Biochemist: How does a small protein grip a surface built largely of leucine and alanine on helices, while also accommodating a strand and scattered polar groups? That is the problem at this site on the SIS domain of glutamine--fructose-6-phosphate aminotransferase [isomerizing] from Mycobacterium bovis.

The target sequence is SDQELREIDKVFVVACGTAYHSGLLAKYAIEHWTRLPVEVELASEFRYRDPVLDRSTLVVAISQSGETADTLEAVRHAKEQKAKVLAICNTNGSQIPRECDAVLYTRAGPEIGVASTKTFLAQIAANYLLGLALAQARGT

The starting 72-residue minibinder is NNMTPEEREAEIEKLYKEITILVKGLMKELKGIFGLSDRQAQIVENKMMAKVKDMVAAYFEGPMAAVQVLLQ

This is the structural model for those sequences.
Amino acid sequence: SDQELREIDKVFVVACGTAYHSGLLAKYAIEHWTRLPVEVELASEFRYRDPVLDRSTLVVAISQSGETADTLEAVRHAKEQKAKVLAICNTNGSQIPRECDAVLYTRAGPEIGVASTKTFLAQIAANYLLGLALAQARGT
Amino acid sequence: NNMTPEEREAEIEKLYKEITILVKGLMKELKGIFGLSDRQAQIVENKMMAKVKDMVAAYFEGPMAAVQVLLQ
Repeated sequence: SDQELREIDKVFVVACGTAYHSGLLAKYAIEHWTRLPVEVELASEFRYRDPVLDRSTLVVAISQSGETADTLEAVRHAKEQKAKVLAICNTNGSQIPRECDAVLYTRAGPEIGVASTKTFLAQIAANYLLGLALAQARGT
Repeated sequence: NNMTPEEREAEIEKLYKEITILVKGLMKELKGIFGLSDRQAQIVENKMMAKVKDMVAAYFEGPMAAVQVLLQ
């Protein structure tokens, strides 16, 4: 796993809607801490852009519901190309995280009164932590 | 915005506590996913926690203000 993390040479972040904007934060954090190139892609366009994917590629799929069809198709495409896929998802038991190699649950929680806006805050925190954690794992 | 300064400060504190719990849970998951040592995980958590209070306070000015705190 550590060897595989060091072999990663590029990252795609795939999302829709407001999750796309949290993906832009992920791009800046990951690039800053790891120096890996990051592309933020709309899930609806990802596979049609013929992205360069291989076993050294990390794909981060951001989905609150875990059921977004375009994002699921992007995950399936990435796995067919042998890329490693990490989901960032709020919903446990949903379809997207079940098809990913790893899952990071944002779990905003029902006791948080403003769920949709706090979901964005949870996503930006998760993406920032992801960048820091990836850098630590790679020794950068 | 209908909040008094006292209500706003109470919401900031509540959100700060909730985000702190979230960060600790995310760190536990990330530690497992990336195989981080206890030391590596603590370094990451400390760096995030250094920004959490300011990020939460900025959130009440707008979601993008919170992003800007993190990008500093």

Structural biologist: Every structure and effect on binding here is computed, not measured. Each mutant is built on and compared with the best so far, the working design.

Biochemist: What comes of leucine in place of the binder's Ile33, with arginine in place of Val44?

Structural biologist: The pair is expected to reduce affinity. On helix 1, Leu33 only grazes target Ala102, where isoleucine rests against it. On helix 2, Arg44 hydrogen-bonds to target Gln136 but leaves Ala133. Lost nonpolar contact may outweigh the new bond, though neither replacement is isolated. The starting design stays.

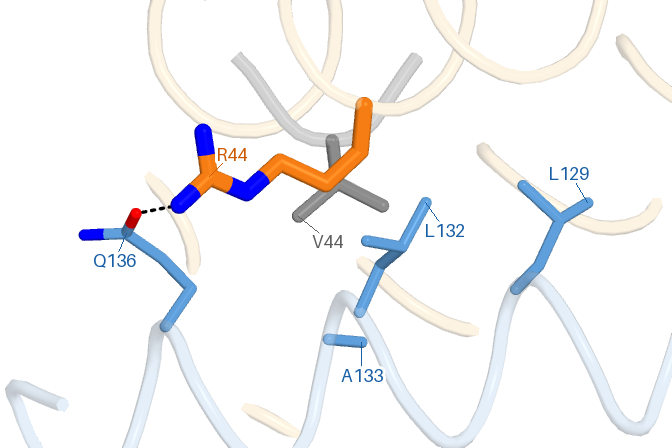
Arginine (orange) in place of Val44 (gray), with target Leu129, Leu132, Ala133 and Gln136 (blue). In every panel, a dashed line is a polar contact in that particular model; the text goes by what most predictions agree on, which may be fewer bonds.

Biochemist: And arginine in place of Lys14, glutamine in place of Glu29 and methionine in place of Leu71?

Structural biologist: Together they are expected to enhance affinity, and all three enter the working design. Arg14 forms a salt bridge with target Glu111, where lysine has no steady partner, although it also nears the target's positive Lys118. Gln29 keeps glutamate's contact with target Leu104 and its hydrogen bond to the Tyr105 backbone, and adds packing against Tyr105. On helix 3, Met71 leaves target Leu25 but gains a backbone hydrogen bond with Tyr28. The credit cannot be divided.

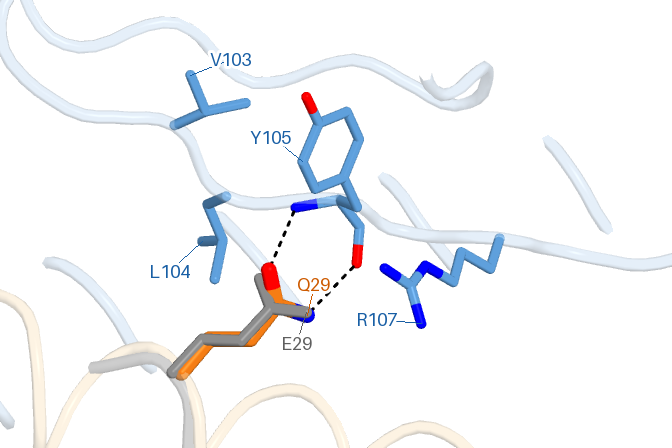
Glutamine in place of Glu29, with target Leu104, Tyr105 and Arg107.

Biochemist: What about asparagine in place of Leu26, leucine in place of Ile43 and tryptophan in place of Val44?

Structural biologist: That mutant is expected to reduce affinity greatly. No reliable bound arrangement emerges, so only the old contacts offer clues. Leu26 lies against target Leu104, Ala126 and Leu129, a greasy patch that probably suits an amide poorly. The other replacements, both beside target Gln136, may contribute.

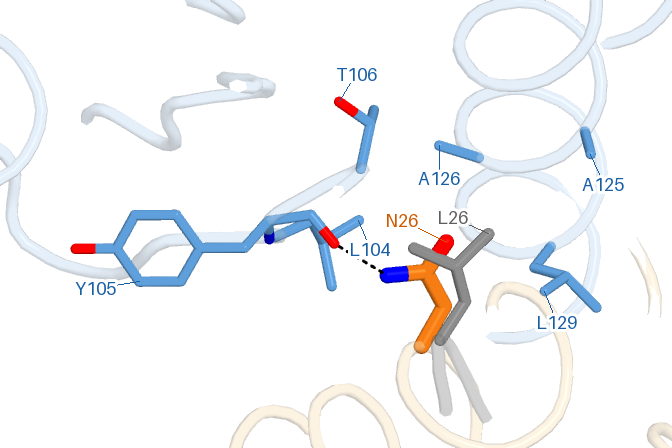
Asparagine in place of Leu26, with target Leu104, Ala126 and Leu129.

Biochemist: Aspartate in place of Gln29, with glutamate in place of Tyr59?

Structural biologist: Predicted affinity is about the same, so neither is kept. Asp29 trades packing against target Tyr105 for a salt bridge with Arg107. Glu59 still touches target Thr117 and Leu121 but lacks tyrosine's hydrogen bond to Thr117. Gains and losses may cancel.

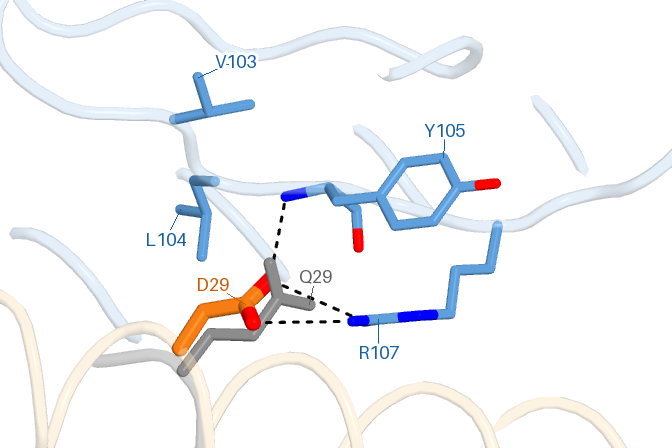
Aspartate in place of Gln29, with target Leu104, Tyr105 and Arg107.

Biochemist: How about leucine in place of Gln29 and tryptophan in place of Leu36?

Structural biologist: A large reduction in affinity is expected, and the binder cannot be placed with confidence. A leucine side chain cannot hydrogen-bond to the target's Tyr105 backbone, and tryptophan may fit badly where the binder's loop meets target Ala133, Gln136 and Ala137. Either could be responsible.

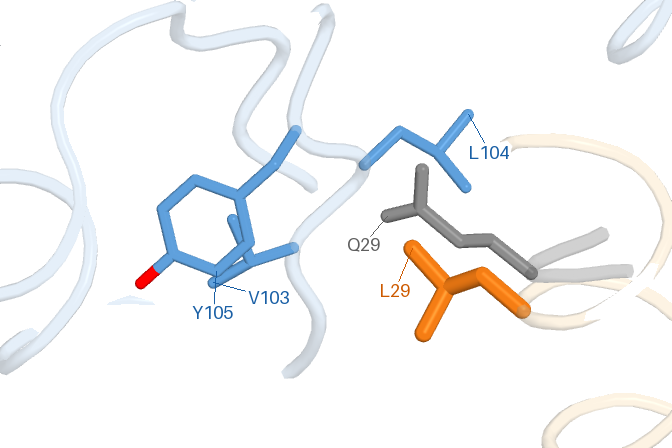
Leucine in place of Gln29, with target Val103, Leu104 and Tyr105.

Biochemist: What does serine in place of Lys51 do?

Structural biologist: It is expected to reduce affinity. Both residues merely brush target Tyr128, so direct contacts don't explain this. Serine may destabilize helix 2, where binder Met55 loses contact with target Ile124.

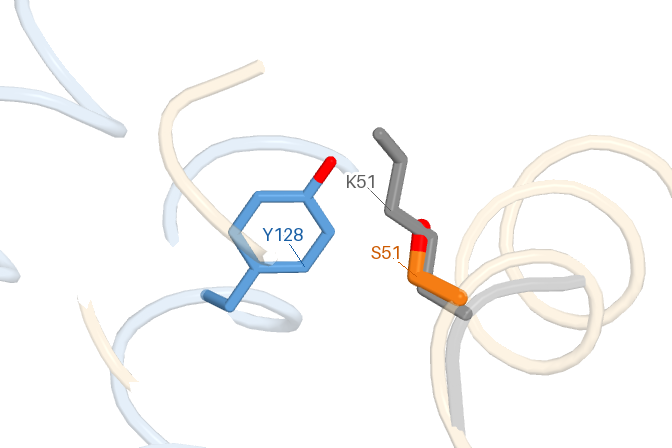
Serine in place of Lys51, with target Tyr128.

Biochemist: And valine in place of Leu36, plus tyrosine in place of Gln40?

Structural biologist: These are expected to reduce affinity sharply. The shorter Val36 no longer reaches target Ala137, and Tyr40 hydrogen-bonds to the target backbone at Leu132 instead of Gln136. Binder Phe34 also loses target Leu134, suggesting a disturbed fit around the loop.

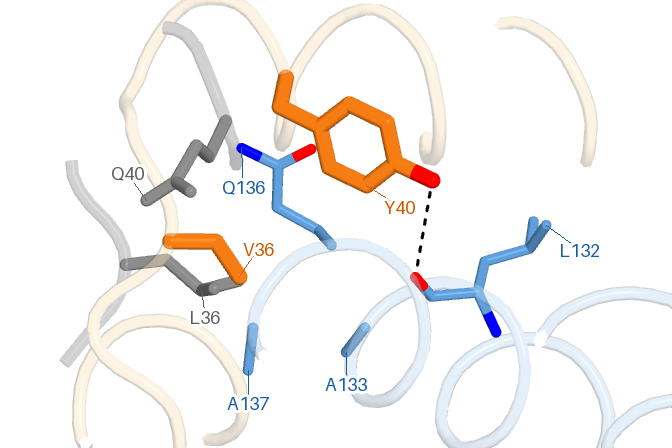
Valine in place of Leu36 and tyrosine in place of Gln40, with target Leu132, Ala133, Gln136 and Ala137.

Biochemist: Isoleucine in place of Val44, alone?

Structural biologist: The extra carbon is expected to reduce affinity. Ile44 adds target Ala133 to valine's contacts with Leu132 and Gln136. However, binder Leu30 loses target Leu130 and Ala133, and binder Leu26 loses target Leu104. Isoleucine seems to gain at the expense of helix 1.

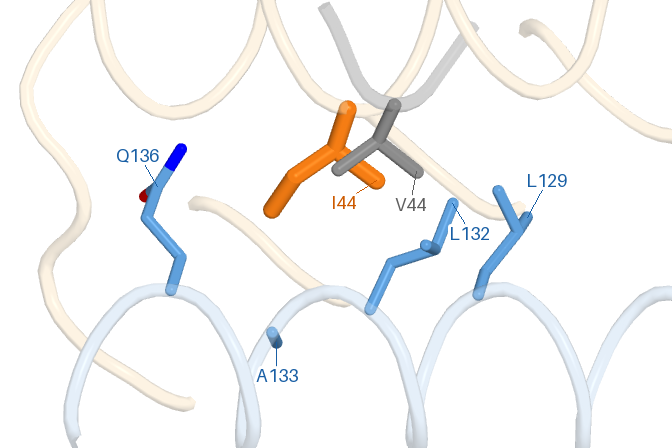
Isoleucine in place of Val44, with target Leu132, Ala133 and Gln136.

Biochemist: What of glutamine in place of Glu18 and phenylalanine in place of Leu26?

Structural biologist: Affinity is expected to hold roughly steady, and the working design stands. Phe26 keeps leucine's contacts and adds target Thr106, Ala122 and Ala125. Gln18 gives up the salt bridge to target Lys118 for a hydrogen bond to the Glu111 backbone and contact with Ile112. Broader packing may offset the lost charge pair.

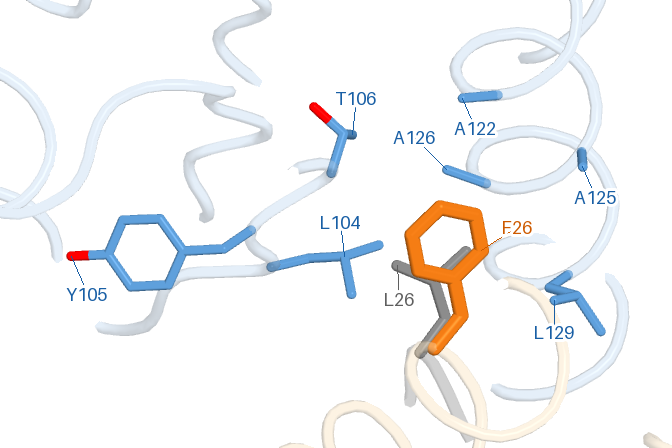
Phenylalanine in place of Leu26, with target Leu104, Thr106, Ala122 and Ala125.

Biochemist: Take glutamine in place of Leu15, and phenylalanine in place of both Met27 and Ile33.

Structural biologist: Reduced affinity is expected. Phe33 spreads from target Ala102 onto Leu86, Val103 and Leu104, but Gln15 and Phe27 only skim target Lys118 and Leu129, respectively, where their predecessors pack. Binder Val23 and Leu26 also lose target Leu129, which may be the greater cost.

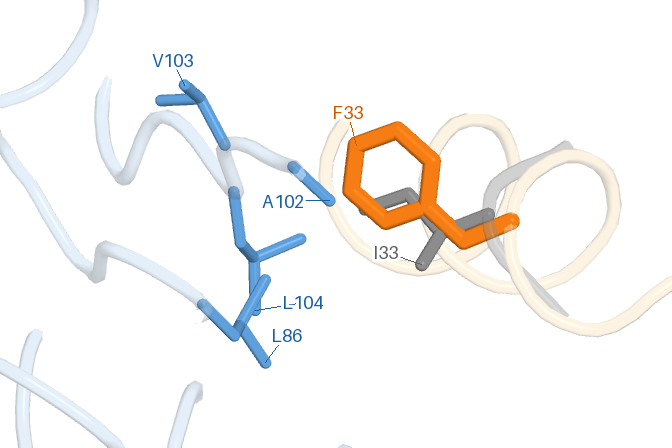
Phenylalanine in place of Ile33, with target Leu86, Ala102, Val103 and Leu104.

Biochemist: And lysine in place of Arg39, isoleucine in place of Val44 and leucine in place of Met71?

Structural biologist: This combination is expected to reduce affinity. Neither residue at binder position 39 has a steady partner, and Leu71 exchanges the backbone hydrogen bond with target Tyr28 for contact with Leu25 and Ala29. Ile44 again gains contacts while binder Leu26 and Leu30 lose some, echoing the single mutant and making it the likeliest cause.

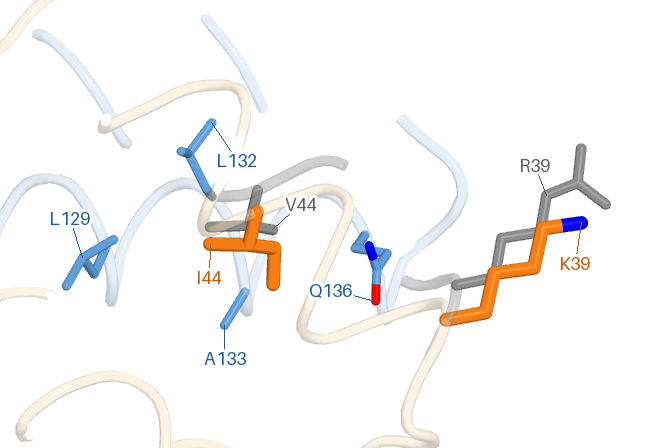
Isoleucine in place of Val44 and lysine in place of Arg39, with target Leu129, Leu132, Ala133 and Gln136.

Biochemist: Isoleucine in place of Leu22, with glutamate in place of Gln29?

Structural biologist: Little change in affinity is predicted, and neither carries forward. Ile22 keeps target Ala122 and swaps Thr106 for Lys118. Glu29 trades packing on the target strand for a salt bridge with Arg107. Like glutamine and aspartate, it hydrogen-bonds to the target's Tyr105 backbone, which may be what matters here.

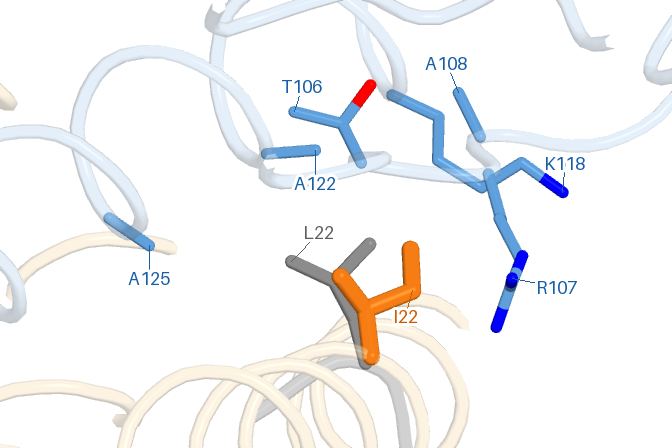
Isoleucine in place of Leu22, with target Thr106, Lys118 and Ala122.

Biochemist: What does arginine in place of Lys47 do?

Structural biologist: It is expected to enhance affinity, and it joins the working design. Both side chains lie against target Leu132, while nearby binder Val44 regains target Ala133. Arginine's broad, flat tip may seat helix 2 better, but the contacts change too little to establish why.

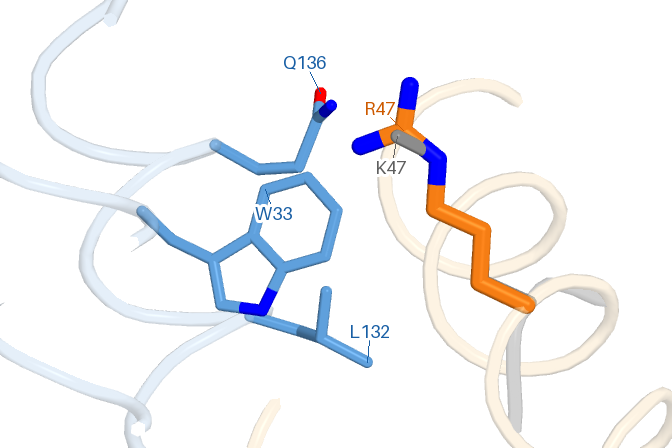
Arginine in place of Lys47, with target Trp33, Leu132 and Gln136.

Biochemist: How about tyrosine in place of Leu36, threonine in place of Ile43 and leucine in place of Val67?

Structural biologist: They are expected to reduce affinity severely. Tyr36 hydrogen-bonds to target Gln136 and the Ala133 backbone but loses leucine's packing against Gln136 and Ala137. Thr43 scarcely reaches target Gln136, and Leu67 moves from target Phe120 and Ile124 to Leu25 and Tyr28. The new hydrogen bonds apparently cannot repay the disrupted packing.

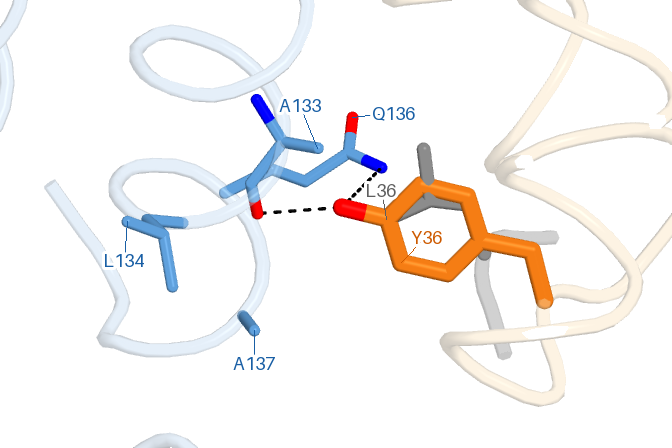
Tyrosine in place of Leu36, with target Ala133, Gln136 and Ala137.

Biochemist: And methionine in place of Leu26, with threonine in place of Met27?

Structural biologist: Enhanced affinity is expected, so both are kept. Met26 retains target Leu104, Ala126 and Leu129 and adds Thr106 and Ala125, while Thr27 largely withdraws from target Leu129. Flexible methionine plausibly fills the space between the target's strand and helix, though its effect is not isolated.

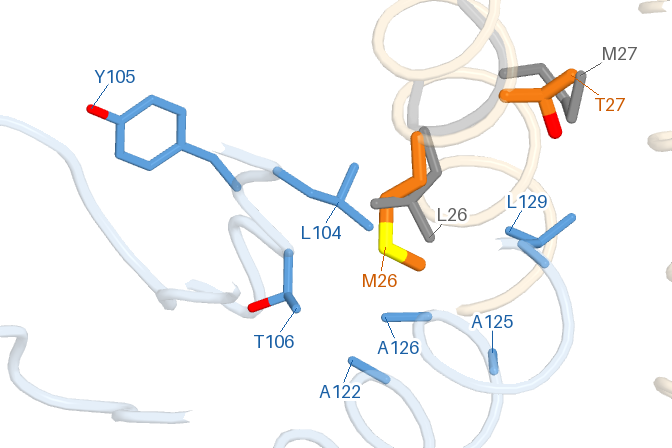
Methionine in place of Leu26 and threonine in place of Met27, with target Leu104, Thr106, Ala125 and Leu129.

Biochemist: Isoleucine in place of Leu22, now alone?

Structural biologist: Expected affinity hardly moves, so leucine stays. Both touch target Ala108, and isoleucine adds Ala122 without evident benefit. Either branched shape seems acceptable.

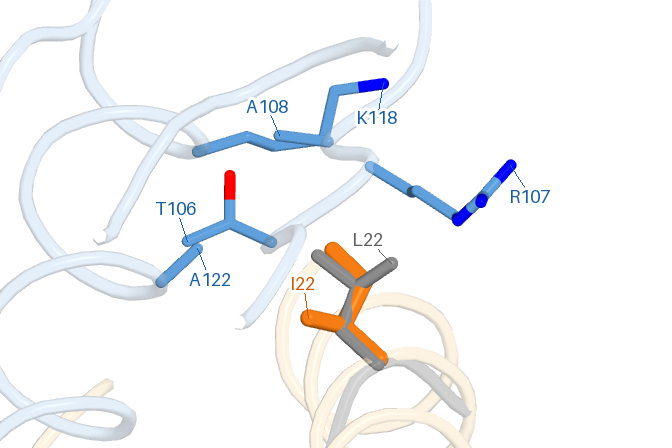
Isoleucine in place of Leu22, with target Ala108 and Ala122.

Biochemist: What about phenylalanine in place of each of Ile33, Val44 and Arg47?

Structural biologist: Affinity is expected to stay similar, and none is adopted. Phe33 leaves target Leu104 for a wider patch including Leu5, Leu58 and Leu86. Phe44 adds target Leu129, and Phe47 meets target Trp33 and Leu132, as arginine does in the working design. Binder Glu18 loses its salt bridge to target Lys118, perhaps offsetting the gains. Size alone therefore seems not to rule out a residue at position 44.

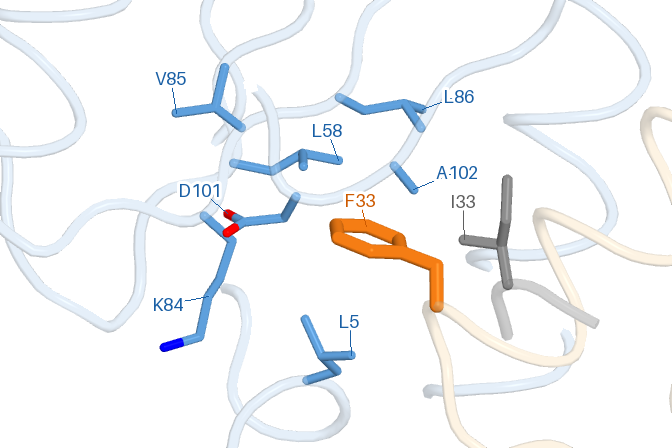
Phenylalanine in place of Ile33, with target Leu5, Leu58, Leu86 and Ala102.

Biochemist: And methionine in place of Ile19?

Structural biologist: No appreciable change in affinity is expected, so isoleucine remains. Both reach from helix 1 to target Leu121 and presumably do the same nonpolar job.

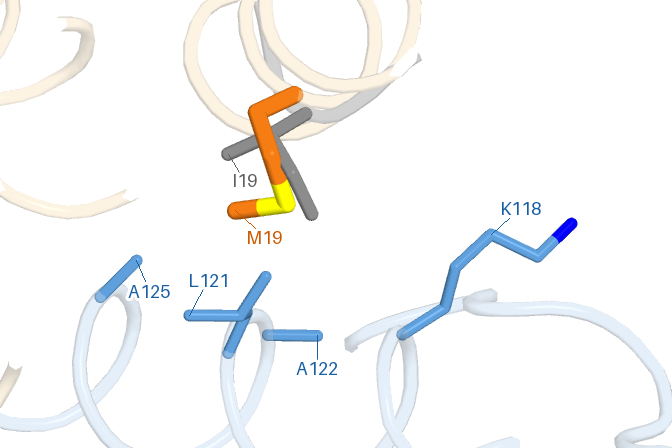
Methionine in place of Ile19, with target Lys118, Leu121 and Ala122.

Biochemist: Which design comes out best?

Structural biologist: The one carrying Arg14, Met26, Thr27, Gln29, Arg47 and Met71. Together these are expected to enhance affinity greatly over the start, and the interface is predicted with confidence.

Its sequence is NNMTPEEREAEIERLYKEITILVKGMTKQLKGIFGLSDRQAQIVENRMMAKVKDMVAAYFEGPMAAVQVLMQ

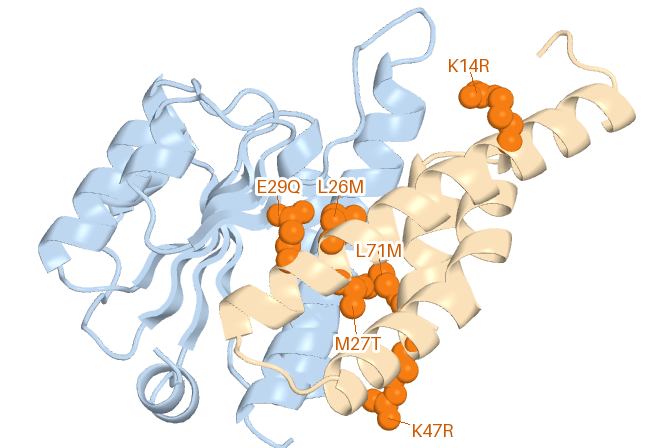
The final complex, with the target pale blue, the binder pale orange and side chains that differ from the start as orange spheres.

Biochemist: So what does this target want from a binder?

Structural biologist: The predictions favor a continuous nonpolar face. Binder Met26, Leu30, Ile33 and Phe34 cover the target's strand around Leu104 and its helix from Ala125 to Ala137. Binder Met48, Met55, Tyr59, Val67 and Leu70 extend that cover along the helix toward target Thr117, though several are never varied. At the edges, they favor arginine at binder position 47 and a polar residue at 29 that bonds to the target's Tyr105 backbone. The best design also pairs Glu18 with target Lys118.

They favor a sizeable hydrophobic side chain at binder position 26, leucine at 36 and valine at 44, while 19 and 22 tolerate similar nonpolar substitutes. They disfavor isoleucine at 44 and serine at 51. Asparagine at 26 and replacements of Leu36 also look worth avoiding, although these appear only alongside other changes. Above all, they favor additions that leave the neighbors' packing intact.